# Substitutions in a nanobody directed at a bacterial Pleckstrin homology domain-containing protein

The target is a bacterial Pleckstrin homology domain-containing protein from Actinomycetes.

Target sequence: MAEMKVSGAELTVEFSRREQTWLHRSSLTVPLASVRQVTRVDRPLSVARGSRNGLVVSGFAKIGFWGVMVGPRQLVAAYRGKPGLHILLDRTPDGEKVDELVLSLDDADQLAELVGQRLGKS

Starting nanobody (numbered sequentially, like the target): QVQLVESGGGSVQAGGSLRLSCAASGSTDGIHHMGWFRQAPGKEREGVAALDIRYGTPYYANSVKGRFTVSLDNAKNTVYLQMNSLKPEDTALYYCAAAILDPSGYYHPRYKKYWGQGTQVTVSA

Predicted complex (target, then binder):
């Protein structure tokens, strides 16, 4: 599963080797200033929607990009039974950045609180 | 190198119908989605309808479900948008788009898309 860290003014997500195959990256770093909202979610699999380009293991995992043409542009690494975060980012012109991160994370509660405090929310 | 040419735009009264066409030519290998976006003045471009051409699965924005239908004619590399029960809020410049895999890999975080020039749809009250 992915691991997320908040360091300085940045949010970094590091992906497992299997996830890197579908996401074409070992990590993603975004400025905290680009984060509009963070929500802790019990079932990240249900947040990923729209047209996709990625891996679906029916009922167990979604890894890749959702919202290829319809729906929000989502980077997804989500697993059944693994709570995580739904993160909204600043919207950008089409084709440059994703709009949302949908991630299963082991310490989702602590990370939601930490990021929320950095955004001025608790 | 994908070229997309839209046609079928025009003016209709509310409740009317239009059918848009988009012909794709050039290096069409690797296209996995074709579909339609629209942009009204002062608004962001939004995805309206798309077809995953690998599986034939359509996707629709909530605002157009039940009124619009996307379809594909593989023999002509042409995607269609049938627009029924048109409303004034459907007025926009409609763009055809094709999503293609990055040449250096099969998956790209920014969806590499090719765009048509757009065709105007105007729906009067």
């Amino acid at each position: 599963m992915a691991e997320m860290k908040v360091s300085g003014a940045e949010l970094t997500v590091e992906f497992s080797r299997r996830e890197q195959t579908w996401l074409h990256r070992s990590s993603l770093t975004v400025p905290l200033a680009s984060v509009r909202q963070v929500t802790r979610v019990d079932r990240p699999l249900s947040v990923a929607r729209g047209s996709r380009n990625g891996l679906v293991v029916s009922g167990f995992a979604k890894i890749g990009f959702w919202g290829v043409m319809v729906g929000p542009r989502q980077l997804v690494a989500a697993y059944r039974g693994k709570p995580g975060l739904h993160i909204l980012l600043d919207r950008t012109p089409d084709g440059e950045k994703v709009d949302e991160l949908v991630l299963s994370l082991d310490d989702a509660d602590q990370l939601a609180e930490l990021v929320g405090q950095r955004l001025g929310k608790s | 190198q994908v070229q997309l040419v839209e046609s079928g735009g025009g003016s209709v009264q509310a409740g009317g119908s239009l059918r848009l066409s988009c012909a794709a030519s050039g290096s069409t290998d690797g296209i996995h989605h074709m579909g339609w976006f629209r942009q009204a003045p002062g608004k962001e471009r939004e995805g309206v309808a798309a077809l995953d051409i690998r599986y034939g699965t359509p996707y629709y924005a909530n605002s157009v479900k039940g009124r619009f239908t996307v379809s594909l004619d593989n023999a002509k590399n042409t995607v269609y948008l049938q627009m029924n029960s048109l409303k004034p809020e459907d007025t926009a410049l409609y763009y055809c788009a094709a999503a293609i895999l990055d040449p250096s890999g099969y998956y790209h975080p920014r969806y590499k898309k090719y765009w048509g020039q757009g065709t105007q749809v105007t729906v009067s009250a």

Every structure and binding outcome described here is a computational prediction, not a measurement.

1. The first design carries Arg110Gln in CDR3, where the arginine hydrogen-bonds to the backbone of target Gly95 and rests against Gly95 and Glu96. Predicted affinity rises over the starting nanobody, and this design becomes the incumbent. Gln110 lies against target Arg73, which may tolerate a neutral neighbour better than a positive one. Elsewhere, binder Tyr59 and Lys113 lose contacts with target Val70 and Val68, respectively.

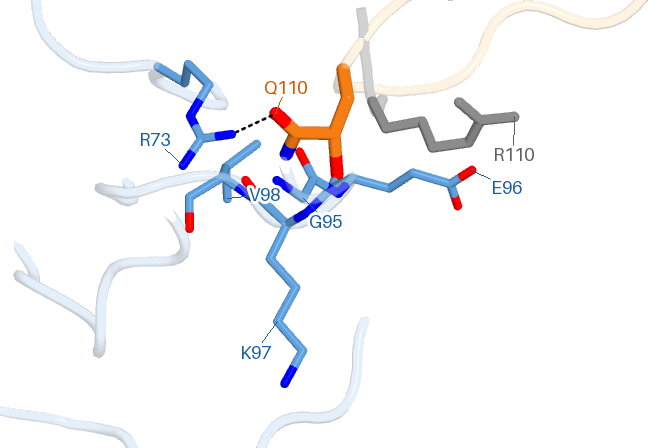
Arg110Gln near target Arg73, Gly95 and Glu96, with the old side chain in gray, the new one in orange and target residues in blue. Here and below, any dashes link polar atoms that lie close in one sampled model; a bond that most other predictions lack is treated as absent in the text.

2. Arg54His/Ala99Thr/Gln110Val/Tyr111Trp alters CDR2 and CDR3. Arg54 hydrogen-bonds to target Asn53 and the Arg52 backbone, Gln110 meets target Arg73, Ala99 grazes target Val68 and Met69, and Tyr111 grazes Val68. Predicted affinity falls sharply, and no reliable complex emerges. Losing the arginine's hydrogen bonds could contribute, but the substitutions cannot be separated.

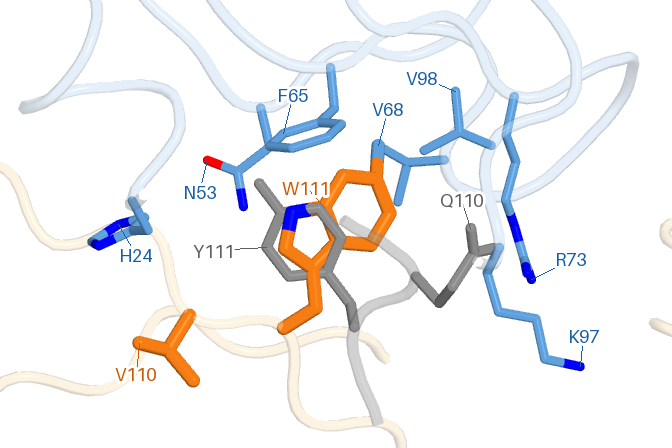
Tyr111Trp and Gln110Val near target Phe65, Val68 and Arg73.

3. Tyr111Leu replaces a ring that only brushes target Val68. Predicted affinity holds level, and the incumbent stays. Leu111 nestles against target Phe65, Val68, Glu96 and Val98, a largely nonpolar setting, and binder His108 gains a backbone hydrogen bond with Glu96. These added contacts bring no evident benefit.

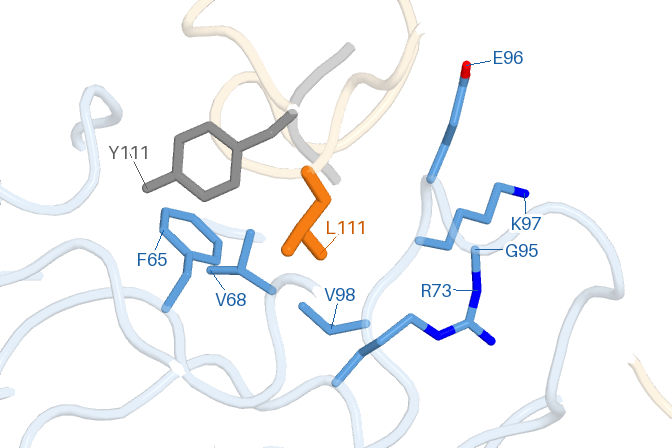
Tyr111Leu near target Phe65, Val68, Glu96 and Val98.

4. Arg54Gly removes the CDR2 side chain that hydrogen-bonds to target Arg52 and Asn53. A steep fall in predicted affinity follows, with no dependable binding orientation. The incumbent probably relies on the arginine's long polar reach to this target strand, although glycine may also loosen the loop.

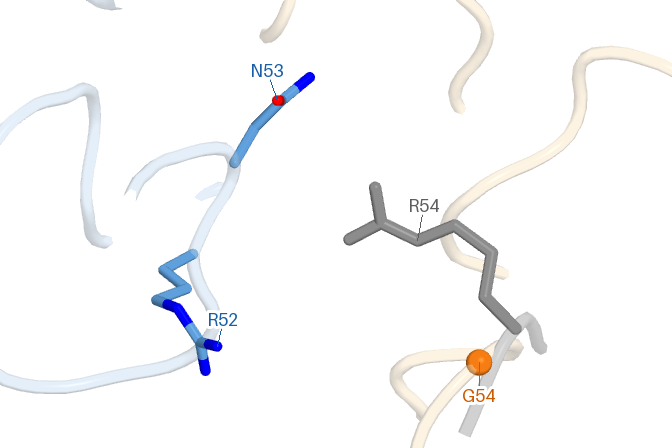
Arg54Gly beside target Arg52 and Asn53.

5. In Gly35Ala/Ala98Leu/Ala99Glu/Pro109Leu, the small residues at 35, 98 and 99 all skim target Met69, Ala99 also skims Val68, and Pro109 rests on target Arg25 and Phe65. Predicted affinity falls heavily, and the nanobody cannot be placed with confidence. Crowding around Met69 or a charge beside nonpolar side chains could be responsible, though neither is tested alone.

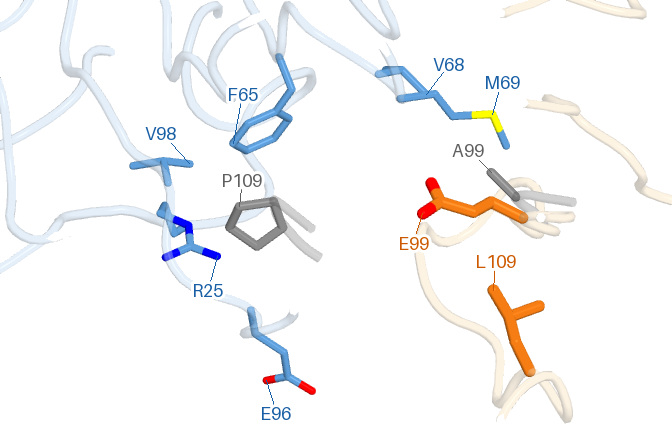
Pro109Leu and Ala99Glu, laid onto the earlier design's pose, near target Arg25, Phe65, Val68 and Met69.

6. Pro58Thr/Ala99Leu/Gln110Arg/Tyr111Leu combines a CDR2 position lacking steady target contact with changes in CDR3. There, Gln110 meets target Arg73, Ala99 lightly touches target Val68 and Met69, and Tyr111 brushes Val68. Predicted affinity rises, and the whole set is carried forward. The nanobody shifts: Leu99 sits against Val68 and Met69, Arg110 contacts target His24 and hydrogen-bonds to its backbone, and Leu111 meets target Asn53. Binder His108 gains helical target residues Thr21 and Trp22, while binder Arg54 gives up its hydrogen bonds. Better nonpolar packing at 99 is a plausible contributor, but the gain belongs to the combination.

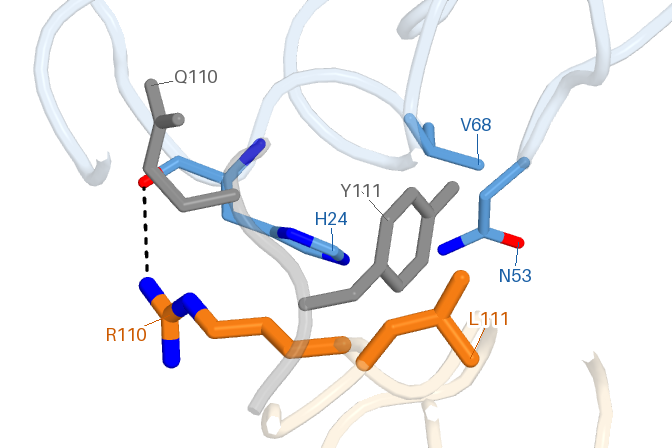
Gln110Arg and Tyr111Leu near target His24, Asn53 and Val68, with the old binder laid onto the new pose.

7. His33Phe changes a CDR1 residue lying against target Ser51 and Met69. Predicted affinity falls far below the incumbent's. Phe33 touches Val68 and Met69 but not Ser51, and the nanobody moves, pulling binder Leu99 off Val68 and binder His108 off the target helix. The site seems to prefer a smaller, polar ring beside the serine.

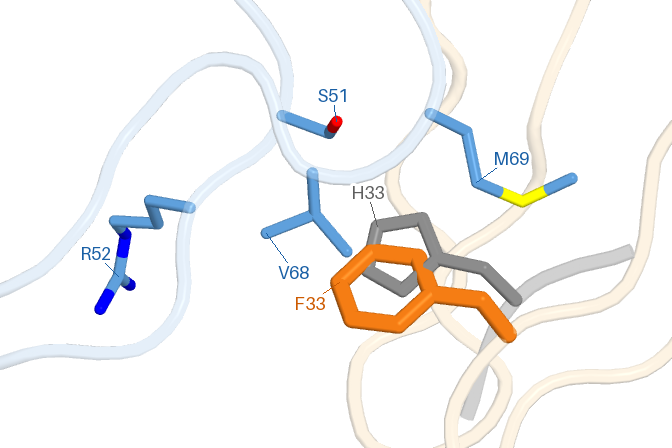
His33Phe near target Ser51, Arg52, Val68 and Met69.

8. Leu111Ile moves the branch point of a side chain resting on target Asn53. Predicted affinity falls. Ile111 keeps that contact, and binder Arg54 regains its bond to the target Arg52 backbone, but binder His33 leaves target Ser51 and His108 no longer rests on target Thr21 and Trp22. Branching nearer the backbone may disturb how CDR3 sits.

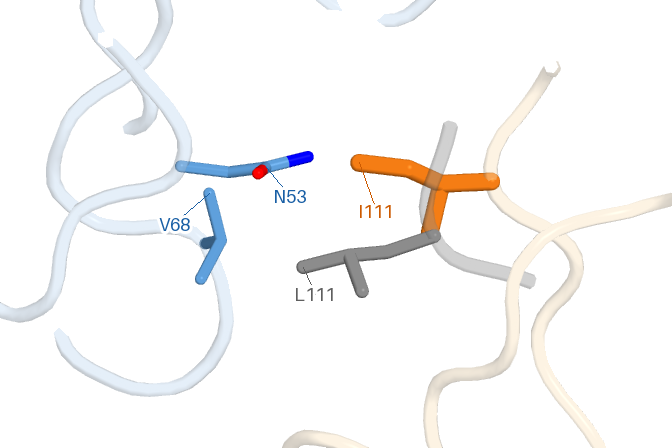
Leu111Ile near target Asn53 and Val68.

9. Ala50Trp/Tyr106Ser enlarges a CDR2 residue touching target Met69 and shortens a CDR3 residue with no steady target contact. The fall in predicted affinity is large, and no credible complex forms. Tryptophan probably overfills the space beside Met69, though an effect of the serine on CDR3 cannot be excluded.

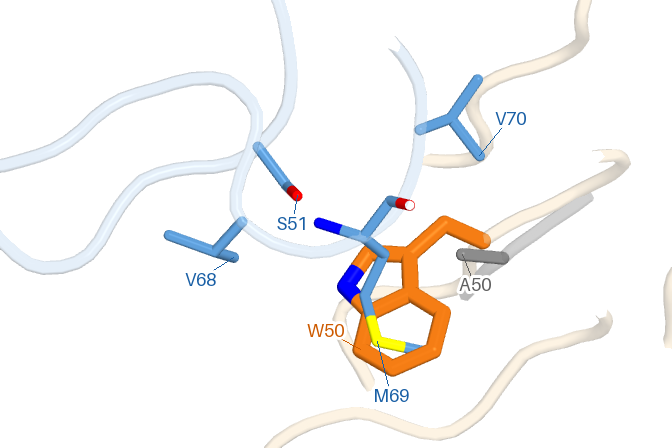
Ala50Trp, laid onto the earlier design's pose, near target Ser51, Val68, Met69 and Val70.

10. His108Ser replaces a residue that lies on target Thr21 and Trp22 and makes a backbone hydrogen bond to His24. Here predicted affinity falls. Ser108 touches Thr21 and hydrogen-bonds to its backbone but loses Trp22 and His24, while binder Pro109 loses its bond to target Asn53. A new salt bridge from binder Glu44 to target Lys97 does not compensate. Serine is probably too small to span this part of the helix.

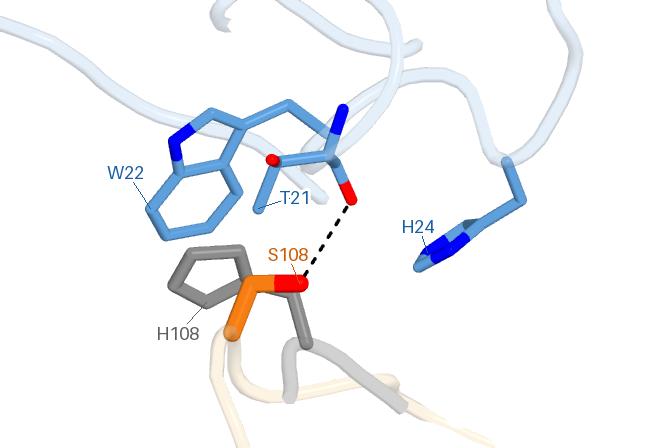
His108Ser beside target Thr21, Trp22 and His24.

11. Pro109Met alters a residue whose backbone hydrogen-bonds to target Asn53. Predicted affinity is essentially unchanged, so proline stays. Met109 preserves the bond and adds contact with target Trp22, suggesting that side-chain packing matters little here.

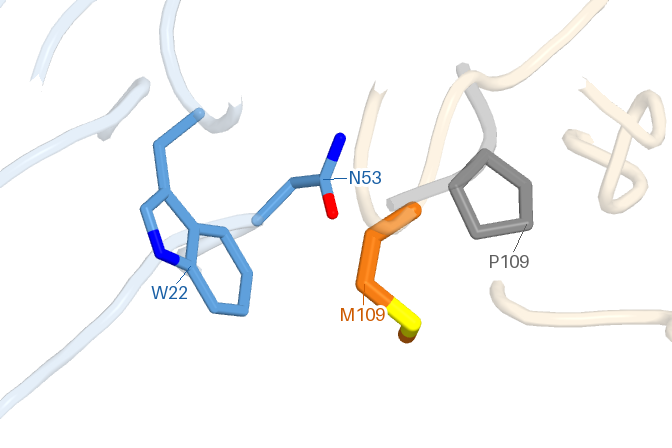
Pro109Met near target Trp22 and Asn53.

12. His33Lys/Arg110His changes the histidine against target Ser51 and Met69 and the arginine bonded to the target His24 backbone. Predicted affinity falls steeply, leaving no trustworthy model of the complex. Lysine may place a charge awkwardly near Met69, and histidine lacks arginine's reach; either could account for the result.

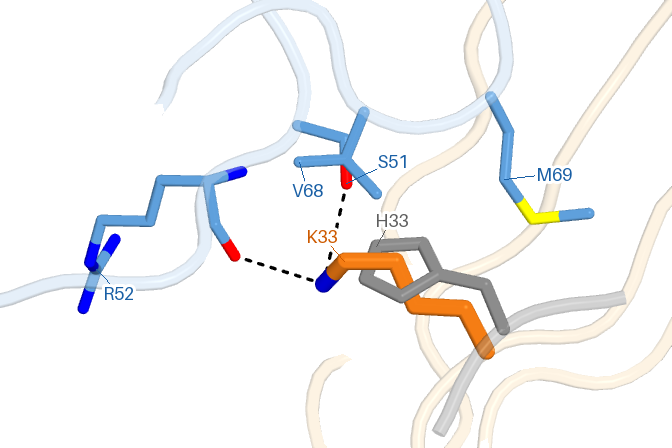
His33Lys near target Ser51, Arg52, Val68 and Met69.

13. Ile53Val/Leu99Phe trims a CDR2 residue without steady target contact and changes the leucine on target Val68 and Met69. With this pair predicted affinity rises, giving a new incumbent. Phe99 covers the same residues, and Val53 still makes no steady contact. Binder His32 now meets target Asn53, and binder Arg54 bonds to the target Arg52 backbone despite their like charges. The broader ring may fit the nonpolar patch better, but the valine could also help by adjusting CDR2.

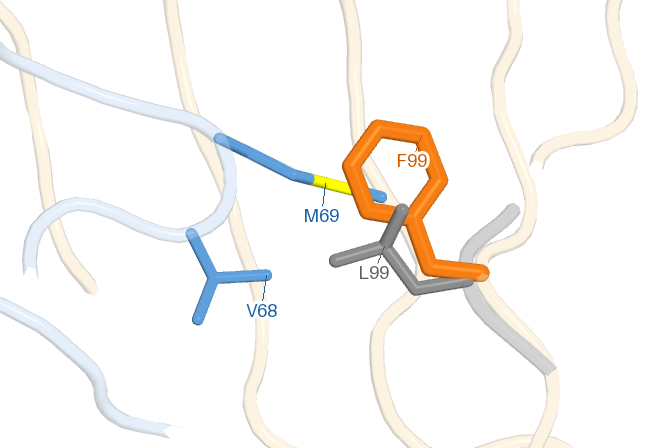
Leu99Phe beside target Val68 and Met69.

14. His32Tyr enlarges the CDR1 residue that touches target Asn53. Predicted affinity falls markedly, and no well-defined binding mode remains. The longer ring may not fit beside the target strand, although there are no reliable contacts to confirm this.

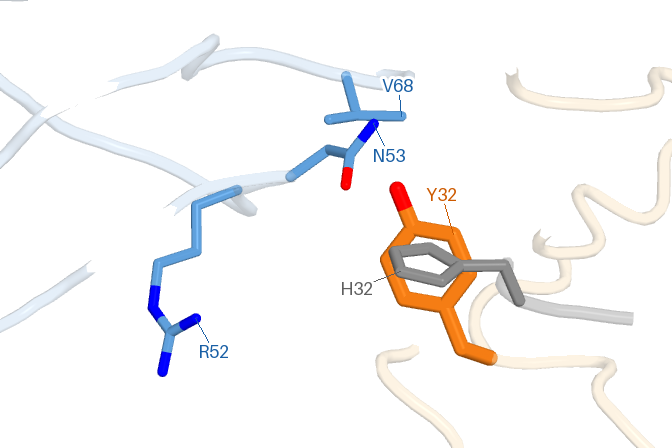
His32Tyr near target Arg52, Asn53 and Val68.

15. His33Tyr/His108Pro replaces two histidines. His33 hydrogen-bonds to target Ser51 and touches Val68 and Met69, while His108 lies on target Thr21 and Trp22 and makes backbone hydrogen bonds with Thr21 and His24. The result is a fall in predicted affinity. Both new residues retain the packing, but Tyr33 trades the Ser51 bond for one to the target Arg52 backbone, and Pro108, which has no amide hydrogen, makes no backbone bonds. Binder His32 and Arg54 also lose their hold on the target strand. Packing alone seems insufficient, though the substitutions' separate effects are unknown.

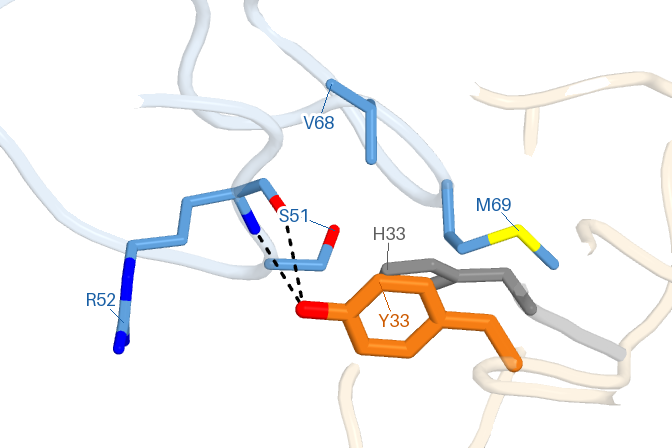
His33Tyr near target Ser51, Arg52, Val68 and Met69.

16. Tyr106His changes a CDR3 residue now resting on target Thr21. Predicted affinity barely moves, and the incumbent is retained. His106 only grazes Thr21, so that contact probably contributes little.

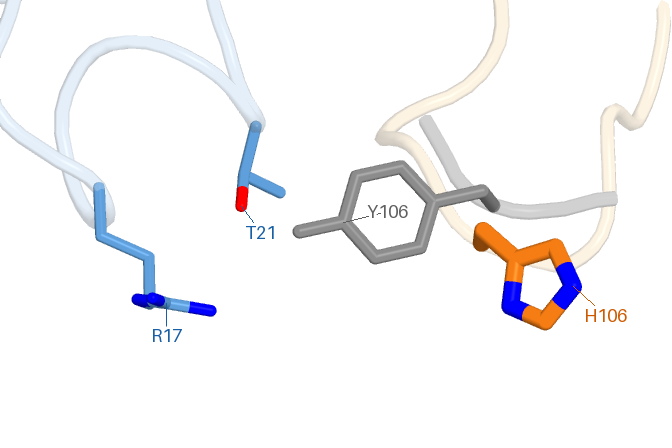
Tyr106His near target Arg17 and Thr21.

17. In Ala98Thr/Arg110Gln, the alanine skims target Met69, and the arginine lies on target His24 near the like charge of Arg25. Predicted affinity falls greatly, without a convincing placement on the target. Glutamine helped in the first design, but position 110 then faced different target residues. Either losing the arginine in this orientation or crowding Met69 with threonine could explain the fall.

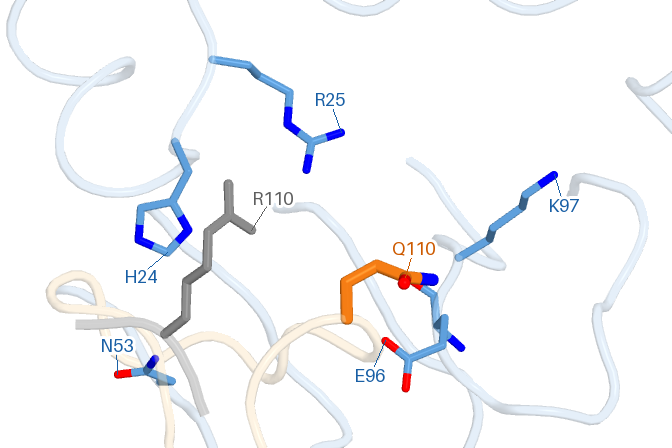
Arg110Gln, laid onto the earlier design's pose, near target His24, Arg25 and Glu96.

18. Pro109Gly removes the ring from the residue whose backbone bonds to target Asn53. Predicted affinity rises, and the substitution is kept. Gly109 retains the bond, binder Lys113 gains a salt bridge with target Glu96, and binder His108 loses its packing against target Thr21. Since methionine made little difference here, glycine's particular backbone freedom may let CDR3 settle more favorably.

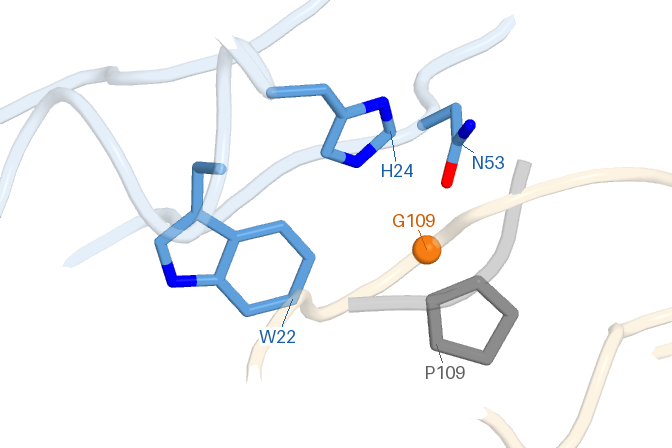
Pro109Gly near target Trp22, His24 and Asn53.

The best design overall is design 18, which differs from the start by Ile53Val/Pro58Thr/Ala99Phe/Pro109Gly/Tyr111Leu. Its predicted affinity is far higher, and its interface is modelled with confidence.

Final sequence: QVQLVESGGGSVQAGGSLRLSCAASGSTDGIHHMGWFRQAPGKEREGVAALDVRYGTTYYANSVKGRFTVSLDNAKNTVYLQMNSLKPEDTALYYCAAFILDPSGYYHGRLKKYWGQGTQVTVSA

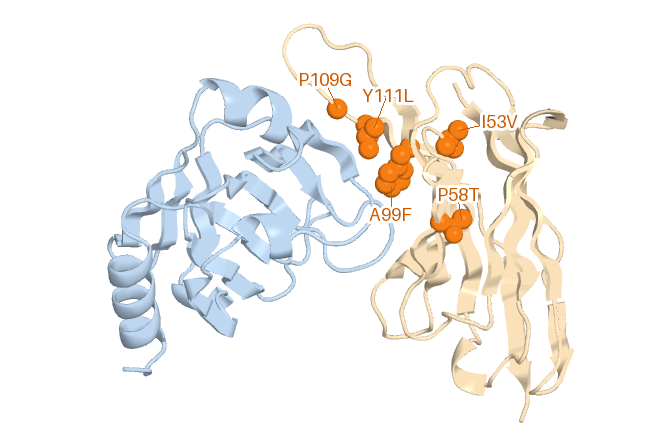
The whole final complex, with the target in pale blue, the binder in pale orange and side chains that differ from the start as orange spheres.

The predictions favor a binder that encloses target Val68 and Met69 with nonpolar side chains. In this nanobody that means a large hydrophobic residue at 99, with phenylalanine in the best design, alongside framework Phe37 and a small Ala50. Histidine at 33 joins this cluster while hydrogen-bonding to target Ser51, which binder Tyr59 also covers.

Along the target's Arg52–Asn53 strand, the models favor histidine at binder position 32, arginine at 54, and leucine over isoleucine at 111, with a further hydrogen bond from binder Tyr55. Glycine is preferred at 109, where the backbone makes the contact. At the target helix and adjoining His24, binder His108 supplies both packing and backbone hydrogen bonds, flanked by Tyr107 and Arg110. Salt bridges from binder Glu44 to target Arg91 and from binder Lys113 to target Glu96 complete the interface, though neither is tested directly.

The predictions argue against larger aromatic rings at binder positions 32 and 33, glycine at 54 and serine at 108. They also caution against added bulk at 35, 50 and 98 and polar or charged residues at 99, although that evidence comes only from combined substitutions.